# A minibinder along a transposase helix

A tyrosine stands out from a helical stretch of the target, a protein of the Terrabacteria group annotated as "Transposase and inactivated derivatives". Beyond it runs a leucine-rich stripe edged with charged residues.

Target sequence: MSVRKSYSPDFKTKIVLEILREEKTLAQLSSEYGVHTSQLKQWKKIALEGLPTLFTDEQRAIERMKKEYTKQSEELYAEIGRLTTQLAWLKKKCGLATEP

Starting minibinder, 79 residues in two helices: SDEEAEERIIQAAQVIIPEKILSAVLSDLEELRRVLLRNPGDPDARELIAEVDDAKRKLRVAMRRADELYDMIARMLEQ

A model of the two together, with the target as the first chain:
């Protein structure tokens, strides 16, 4: 009541799913989780208005870009590992010891 | 949000760190090449120079891929 609390997206999602199950009233959920019913109504509204956007071609494109970035980043780190190993062997072969 | 800003910083760092490592590897490969050229008639030195040049070629490909990752982050930030 006195200070606005910051709730994680996962917490908000969990509660919205319970709201949609309609097994408990908003008052019961408010008492159970310590969240005002006005906030629960707002979270339900935001989630329901946002659900269609998850199925848009734009949202799918964003998710594909994130996956492609992760894949390319992992491949780059693997190549760096191979290059650093190759450098170490070349230094050893050349007698330019970085080792004692 | 703070979480989204933090994610973008982490993603940028994931590219900056590889670029710094790749630059250090390039510097070391150039030093090795310079040392090997002090004995240009040595067949072992010539073979090792070829191996260094092959590593430099792979390094240039990796540097280009790092640049492409940076461009991906820049495009995602424009979203």
């Amino acid at each position: 009541m006195s200070v606005r609390k910051s709730y994680s997206p996962d917490f908000k999602t969990k509660i919205v799913l319970e709201i949609l199950r309609e097994e408990k009233t908003l008052a019961q959920l408010s008492s159970e989780y310590g969240v005002h019913t006005s906030q629960l109504k707002q979270w339900k509204k935001i989630a329901l208005e946002g659900l269609p956007t998850l199925f848009t071609d734009e949202q799918r494109a964003i998710e594909r870009m994130k996956k492609e970035y992760t894949k390319q980043s992992e491949e780059l780190y693997a190549e760096i590992g191979r290059l650093t190993t190759q450098l170490a062997w070349l230094k050893k072969k050349c007698g330019l010891a970085t080792e004692p | 949000s703070d979480e989204e800003a933090e994610e973008r910083i982490i993603q940028a760092a994931q590219v900056i760190i590889p670029e710094k490592i790749l630059s250090a590897v390039l510097s070391d490969l150039e030093e090795l090449r310079r040392v090997l050229l002090r004995n240009p008639g040595d067949p072992d030195a010539r073979e090792l120079i070829a191996e260094v040049d092959d590593a430099k070629r792979k390094l240039r490909v990796a540097m280009r891929r790092a640049d492409e990752l940076y461009d991906m982050i820049a495009r995602m930030l424009e979203q």

Binder residues Q11, Q14, L69, M72, I73 and M76 surround that tyrosine, target Y69, and both binder helices follow the stripe to target C94. All structures and binding effects here come from computation rather than measurement. Each trial alters the reference, meaning the best binder so far, initially the starting design.

## Trial 1: D28W/M72W

Binder D28 lies against target L87 and forms a salt bridge with target K91, while binder M72 touches target Y69. The binder with D28W/M72W is predicted to be a far weaker hit than the reference and is dropped. No reliable complex emerges. The lost charge pair or the bulk of either tryptophan could be responsible.

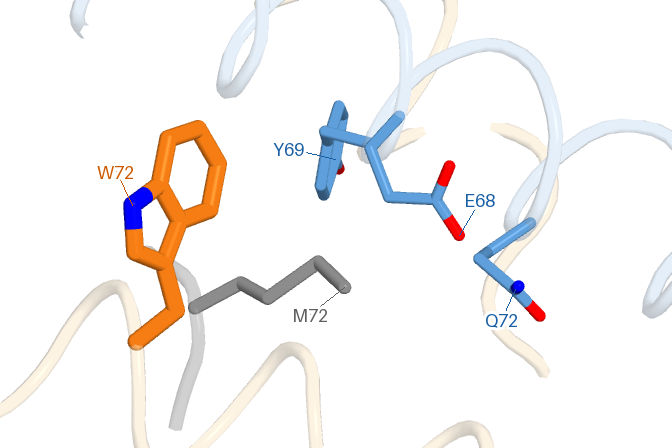
M72W overlaid on the reference pose near target E68, Y69 and Q72, with the old side chain gray, the new one orange and target residues blue. Here and below, any dashes link polar atoms that lie close in one sampled model; some don't hold up in repeat predictions, and the text doesn't count them.

## Trial 2: V25I/K58R

Binder V25 contacts target L87, and binder K58 grazes target E79, L83 and Q86. After V25I/K58R, the modelled binder holds the target more tightly and becomes the reference. I25 keeps its leucine partner. R58 forms a salt bridge with target E79, rests on L83 and hydrogen-bonds to Q86. These gains plausibly outweigh the like charge of nearby target R82 and the loss of binder E51's salt bridge to target K93, although neither substitution is tested alone.

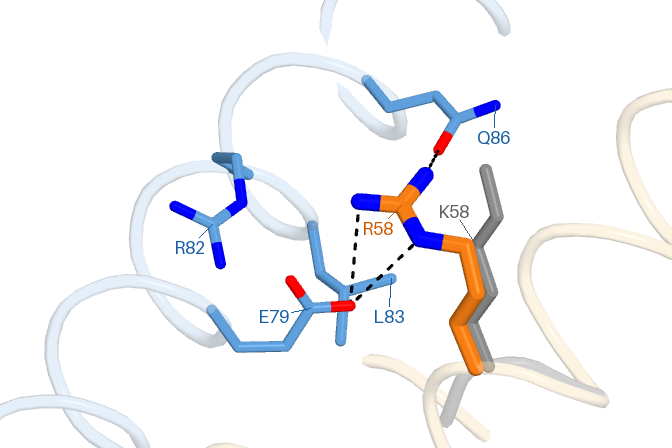
K58R with target E79, R82, L83 and Q86.

## Trial 3: L22R/R65D

Binder L22 sits against target I80, while binder R65 now only skims target Q72, E75 and L76. For L22R/R65D, predicted binding is far lower, and the reference stands. The variant cannot be placed with confidence. Arginine probably suits the nonpolar stripe poorly, and aspartate may repel target E75.

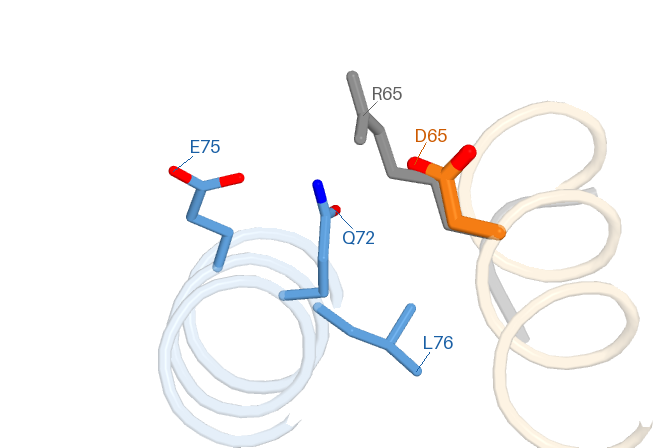
R65D overlaid on the reference pose near target Q72, E75 and L76.

## Trial 4: Q14R/A66Q

Binder Q14 hydrogen-bonds to target Y69 and has a backbone hydrogen bond with target Y77; binder A66 brushes target L76. Q14R/A66Q gives a weaker predicted hit and is set aside. Q66 settles against L76, but R14 merely grazes target S73, and binder P18 loses Y77. The missing hydrogen bonds may cost more than the new packing returns.

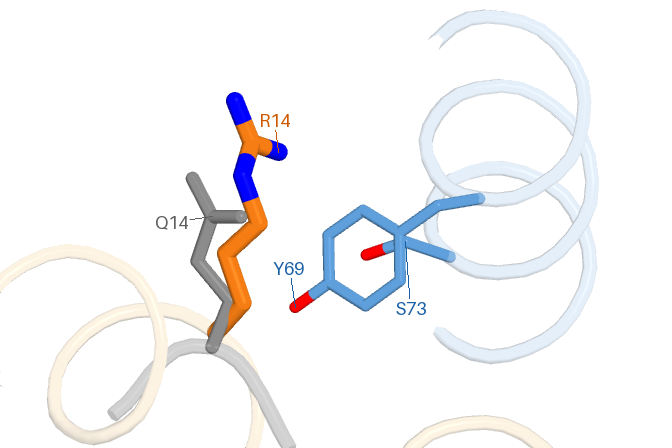
Q14R near target Y69 and S73, with the old binder superimposed.

## Trial 5: I73A/M76I

Binder I73 and M76 both touch target Y69, and M76 also reaches target M65. After I73A/M76I, the binder is expected to grip more tightly and becomes the reference. Both positions keep their partners, I76 adds target K66, and binder Q79 meets target I62, although binder Q11 loses its backbone hydrogen bond to Y69. Shorter side chains may let this helix end settle closer.

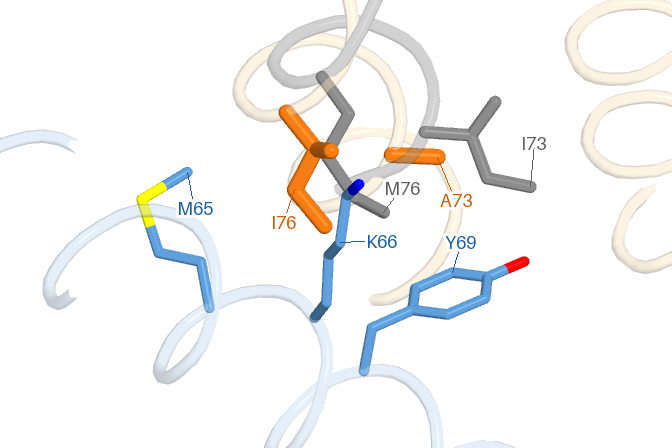
I73A/M76I with target M65, K66 and Y69.

## Trial 6: L32V/L59T

Binder L32 contacts target L90, K91, C94 and L96; binder L59 contacts target L83. For L32V/L59T, computed binding is higher, and both substitutions are carried forward. V32 retains only K91 and C94, and T59 scarcely reaches L83, but binder E31 and V35 gain target L96 and C94, respectively. Reduced bulk may allow these neighbours to approach.

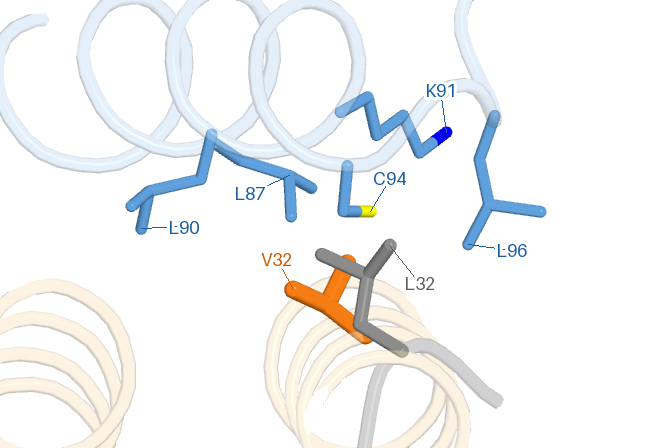
L32V with target L87, L90, K91, C94 and L96.

## Trial 7: D42M/V52T

Binder D42, in the loop, has no lasting target contact, while binder V52 rests on target L90. The binder with D42M/V52T is a comparable predicted hit, so the reference stays. M42 reaches target C94, and T52 largely withdraws from L90. The gain and loss may cancel.

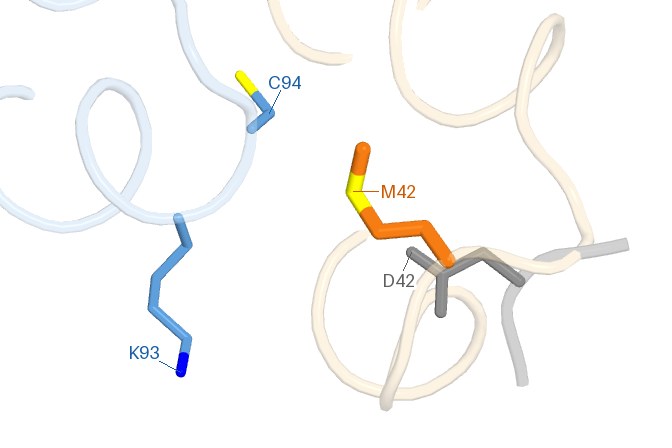
D42M near target K93 and C94.

## Trial 8: V15M/E51I

Binder V15 grazes target Y69, and binder E51 lies against target W89. After V15M/E51I, the modelled binder holds about as tightly as the reference, which is kept. M15 remains peripheral, while I51 touches W89 and adds target L90. Binder P18 loses target L76, possibly offsetting that gain.

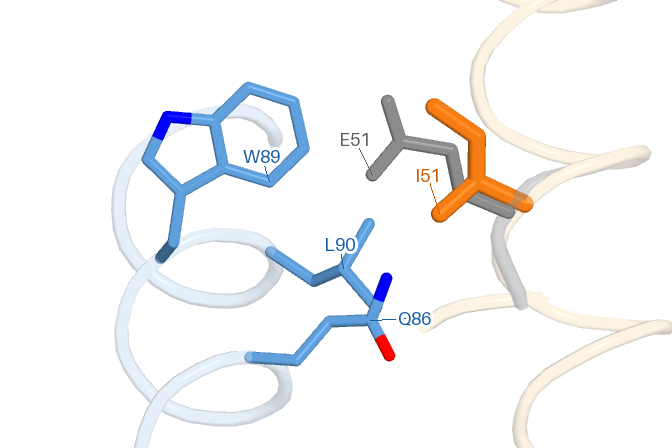
E51I near target Q86, W89 and L90, with the old binder superimposed.

## Trial 9: R8S/A62I

Binder R8 makes no persistent contact, and binder A62 lightly touches target L76 and E79. For R8S/A62I, predicted binding is lower, and the pair is discarded. S8 stays unengaged. I62 presses against target L76, E79, I80 and L83, but binder Q14 and P18 lose contacts with target Y77, and P18 also leaves L76. The branched side chain may wedge the first binder helix away.

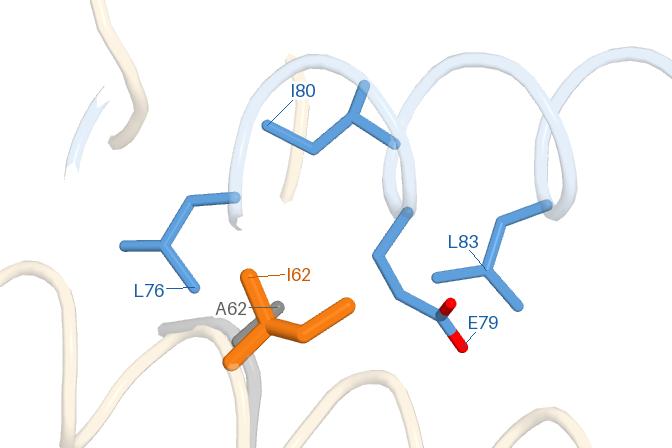
A62I with target L76, E79, I80 and L83.

## Trial 10: A62S/Q79A

Binder A62 skims target L76 and E79, and the binder's terminal Q79 touches target I62. A62S/Q79A is computed to be a comparable hit and is not adopted. S62 makes only glancing contacts, now including target L83, and A79 keeps its partner. Serine seems small enough to fit.

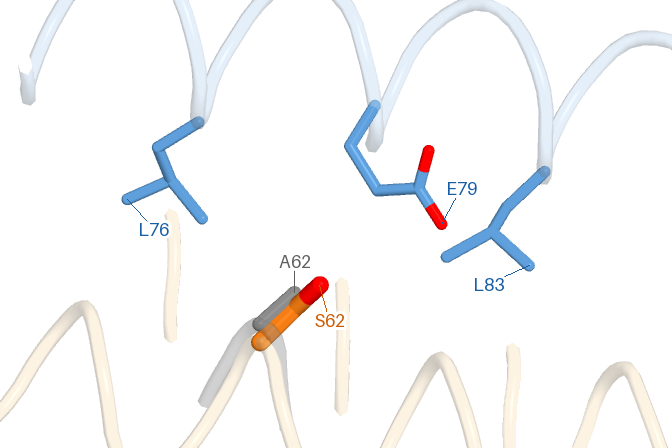
A62S with target L76, E79 and L83.

## Trial 11: E51I/D54N

Binder E51 contacts target W89, whereas binder D54 has no regular partner. After E51I/D54N, the predicted hold is about as tight, leaving the reference unchanged. N54 stays free, and I51 again adds target L90, a contact that appears to be worth little.

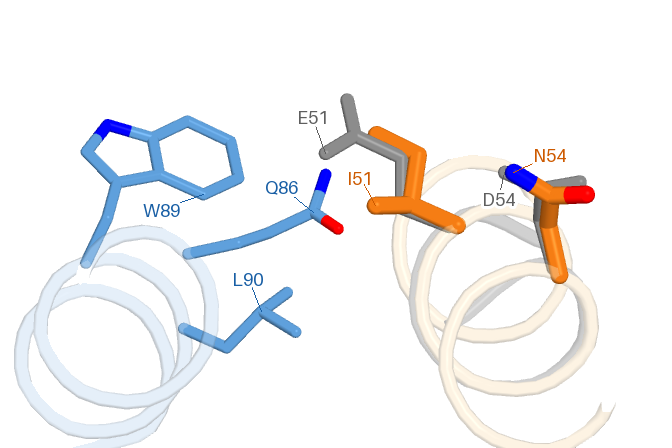
E51I/D54N with target Q86, W89 and L90.

## Trial 12: E68R/Q79A

Binder E68 lies outside the interface, and binder Q79 meets target I62. For E68R/Q79A, computed binding is steady, and the reference remains. R68 finds no partner, while A79 preserves the terminal contact, which apparently does not require glutamine.

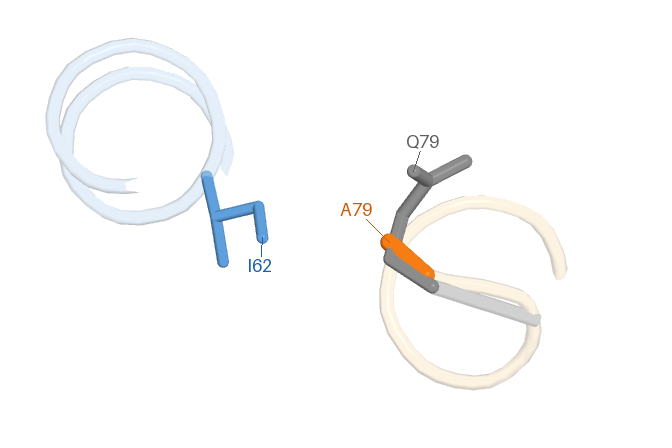
Q79A beside target I62.

## Trial 13: A55K/R75K

Binder A55 brushes target L83 and Q86, as binder R75 does target M65. The binder with A55K/R75K is predicted to match the reference and does not replace it. K55 lies along L83 and Q86, and K75 stays marginal. Restraining a flexible lysine may cost what its packing gains.

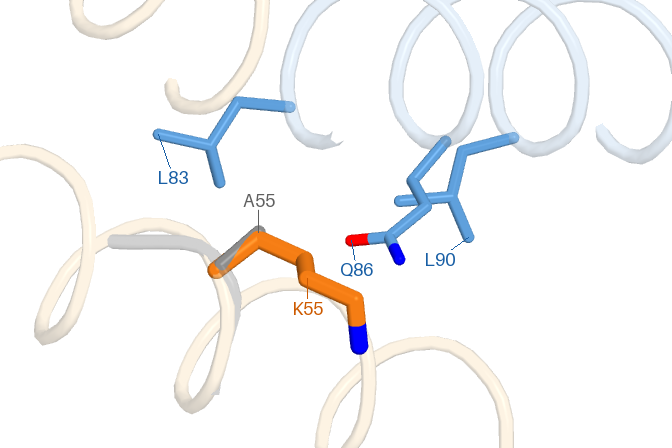
A55K near target L83, Q86 and L90, with the old binder superimposed.

## Trial 14: Q11M/A62P

Binder Q11 just reaches target Y69, and binder A62 grazes target L76 and E79. After Q11M/A62P, the modelled binder holds far more loosely, and the reference is retained. M11 gains packing and a backbone hydrogen bond with Y69, and P62 meets E79, but binder E31 loses target L96. Proline, lacking an amide hydrogen, probably distorts the second helix, though its effect is not isolated.

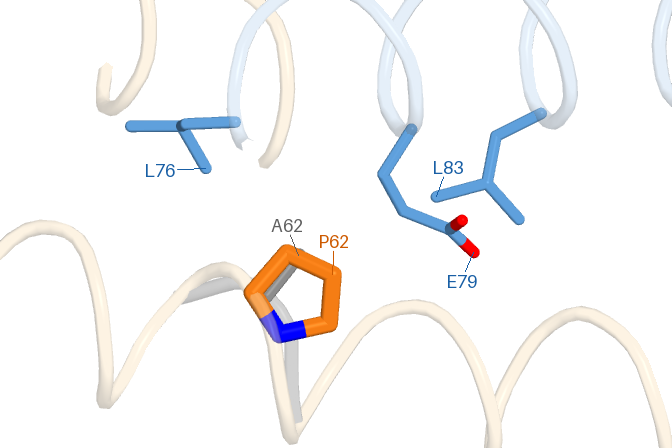
A62P near target L76, E79 and L83, with the old binder superimposed.

## Trial 15: R8M/L69Y

Binder R8 is unengaged, while binder L69 nestles among target Y69, Q72, S73 and L76. For R8M/L69Y, expected binding is lower, and neither substitution is kept. M8 stays free. The new tyrosine loses S73 and L76, and target Y69 exchanges contact with binder I76 for binder Q11. A rigid ring may fit this hollow less well than leucine.

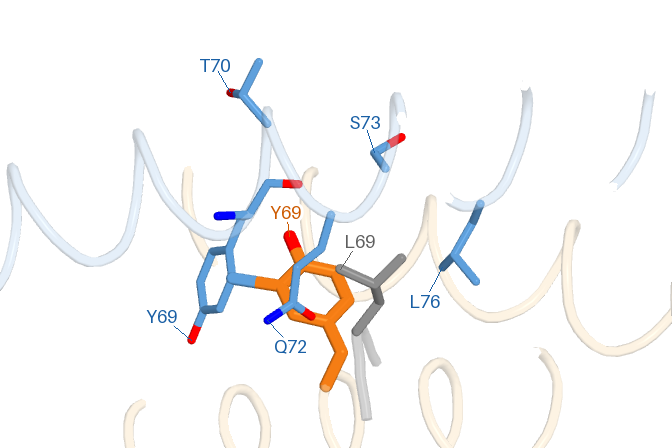
Binder L69Y with target Y69, Q72, S73 and L76.

## Trial 16: R8A/E51Q

Binder R8 has no stable partner, and binder E51 leans on target W89. R8A/E51Q yields a comparable predicted hit, so the reference stands. A8 remains free, Q51 keeps W89, and binder P18 gains target I80. The charge at binder position 51 seems dispensable.

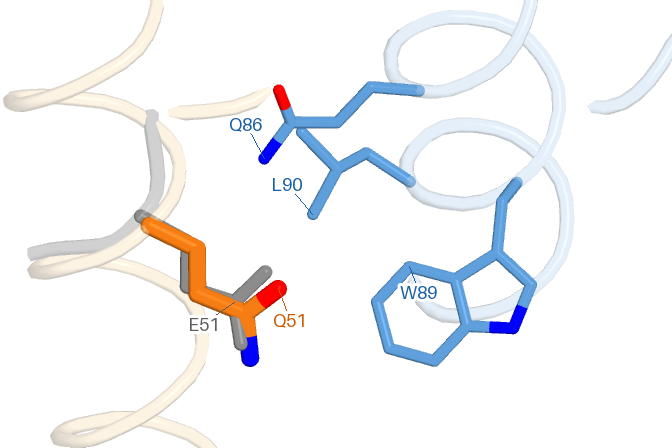
E51Q with target Q86, W89 and L90.

## Trial 17: R8H/P18A

Binder R8 sits clear of the interface, while binder P18 contacts target L76 and Y77. After R8H/P18A, the binder is computed to hold about as tightly, and the reference is kept. H8 finds no partner and A18 retains only Y77, but binder Q11 settles against target Y69, perhaps compensating.

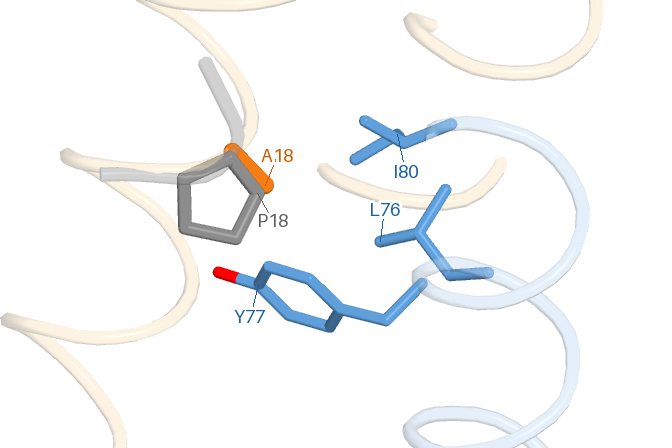
P18A with target L76, Y77 and I80.

## What this target wants from a binder

The best design comes from trial 6, carries V25I/L32V/K58R/L59T/I73A/M76I, and is predicted to bind far better than the start, in a confidently modelled complex.

Final sequence: SDEEAEERIIQAAQVIIPEKILSAILSDLEEVRRVLLRNPGDPDARELIAEVDDAKRRTRVAMRRADELYDMAARILEQ

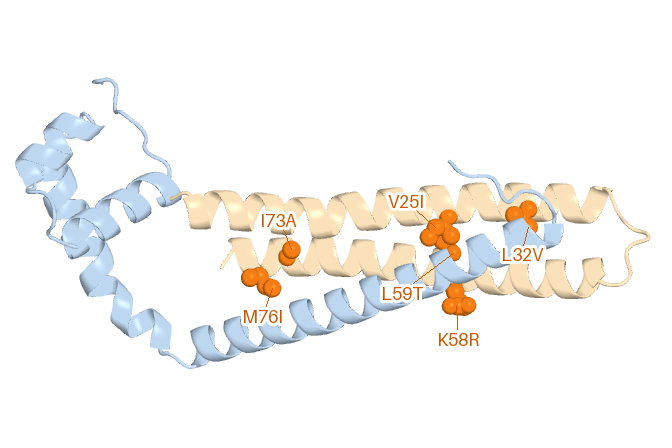
The final complex, with the target pale blue, the binder pale orange and side chains that differ from the start as orange spheres.

The predictions favor aliphatic side chains along the stripe: binder L22 against target I80, binder I25 and L29 against target L87, and binder V32, V35 and L36 around target C94. Around target Y69 they favor binder L69, M72, A73 and I76. Polar anchors complete the surface, with binder Q14 hydrogen-bonded to target Y77, binder D28 paired with target K91, and binder R58 engaging target E79 and Q86.

More contact does not reliably improve predicted binding. Smaller residues at binder positions 32, 59 and 73 accompany gains, while added packing at 42, 51 and 55 brings no clear benefit. Position 62 appears to need a small residue such as alanine or serine.

Because substitutions come in pairs, individual blame remains an inference. The predictions disfavor binders with isoleucine or proline at 62, tyrosine at 69, tryptophans at 28 and 72, arginine at 22 with aspartate at 65, or arginine at 14 with glutamine at 66.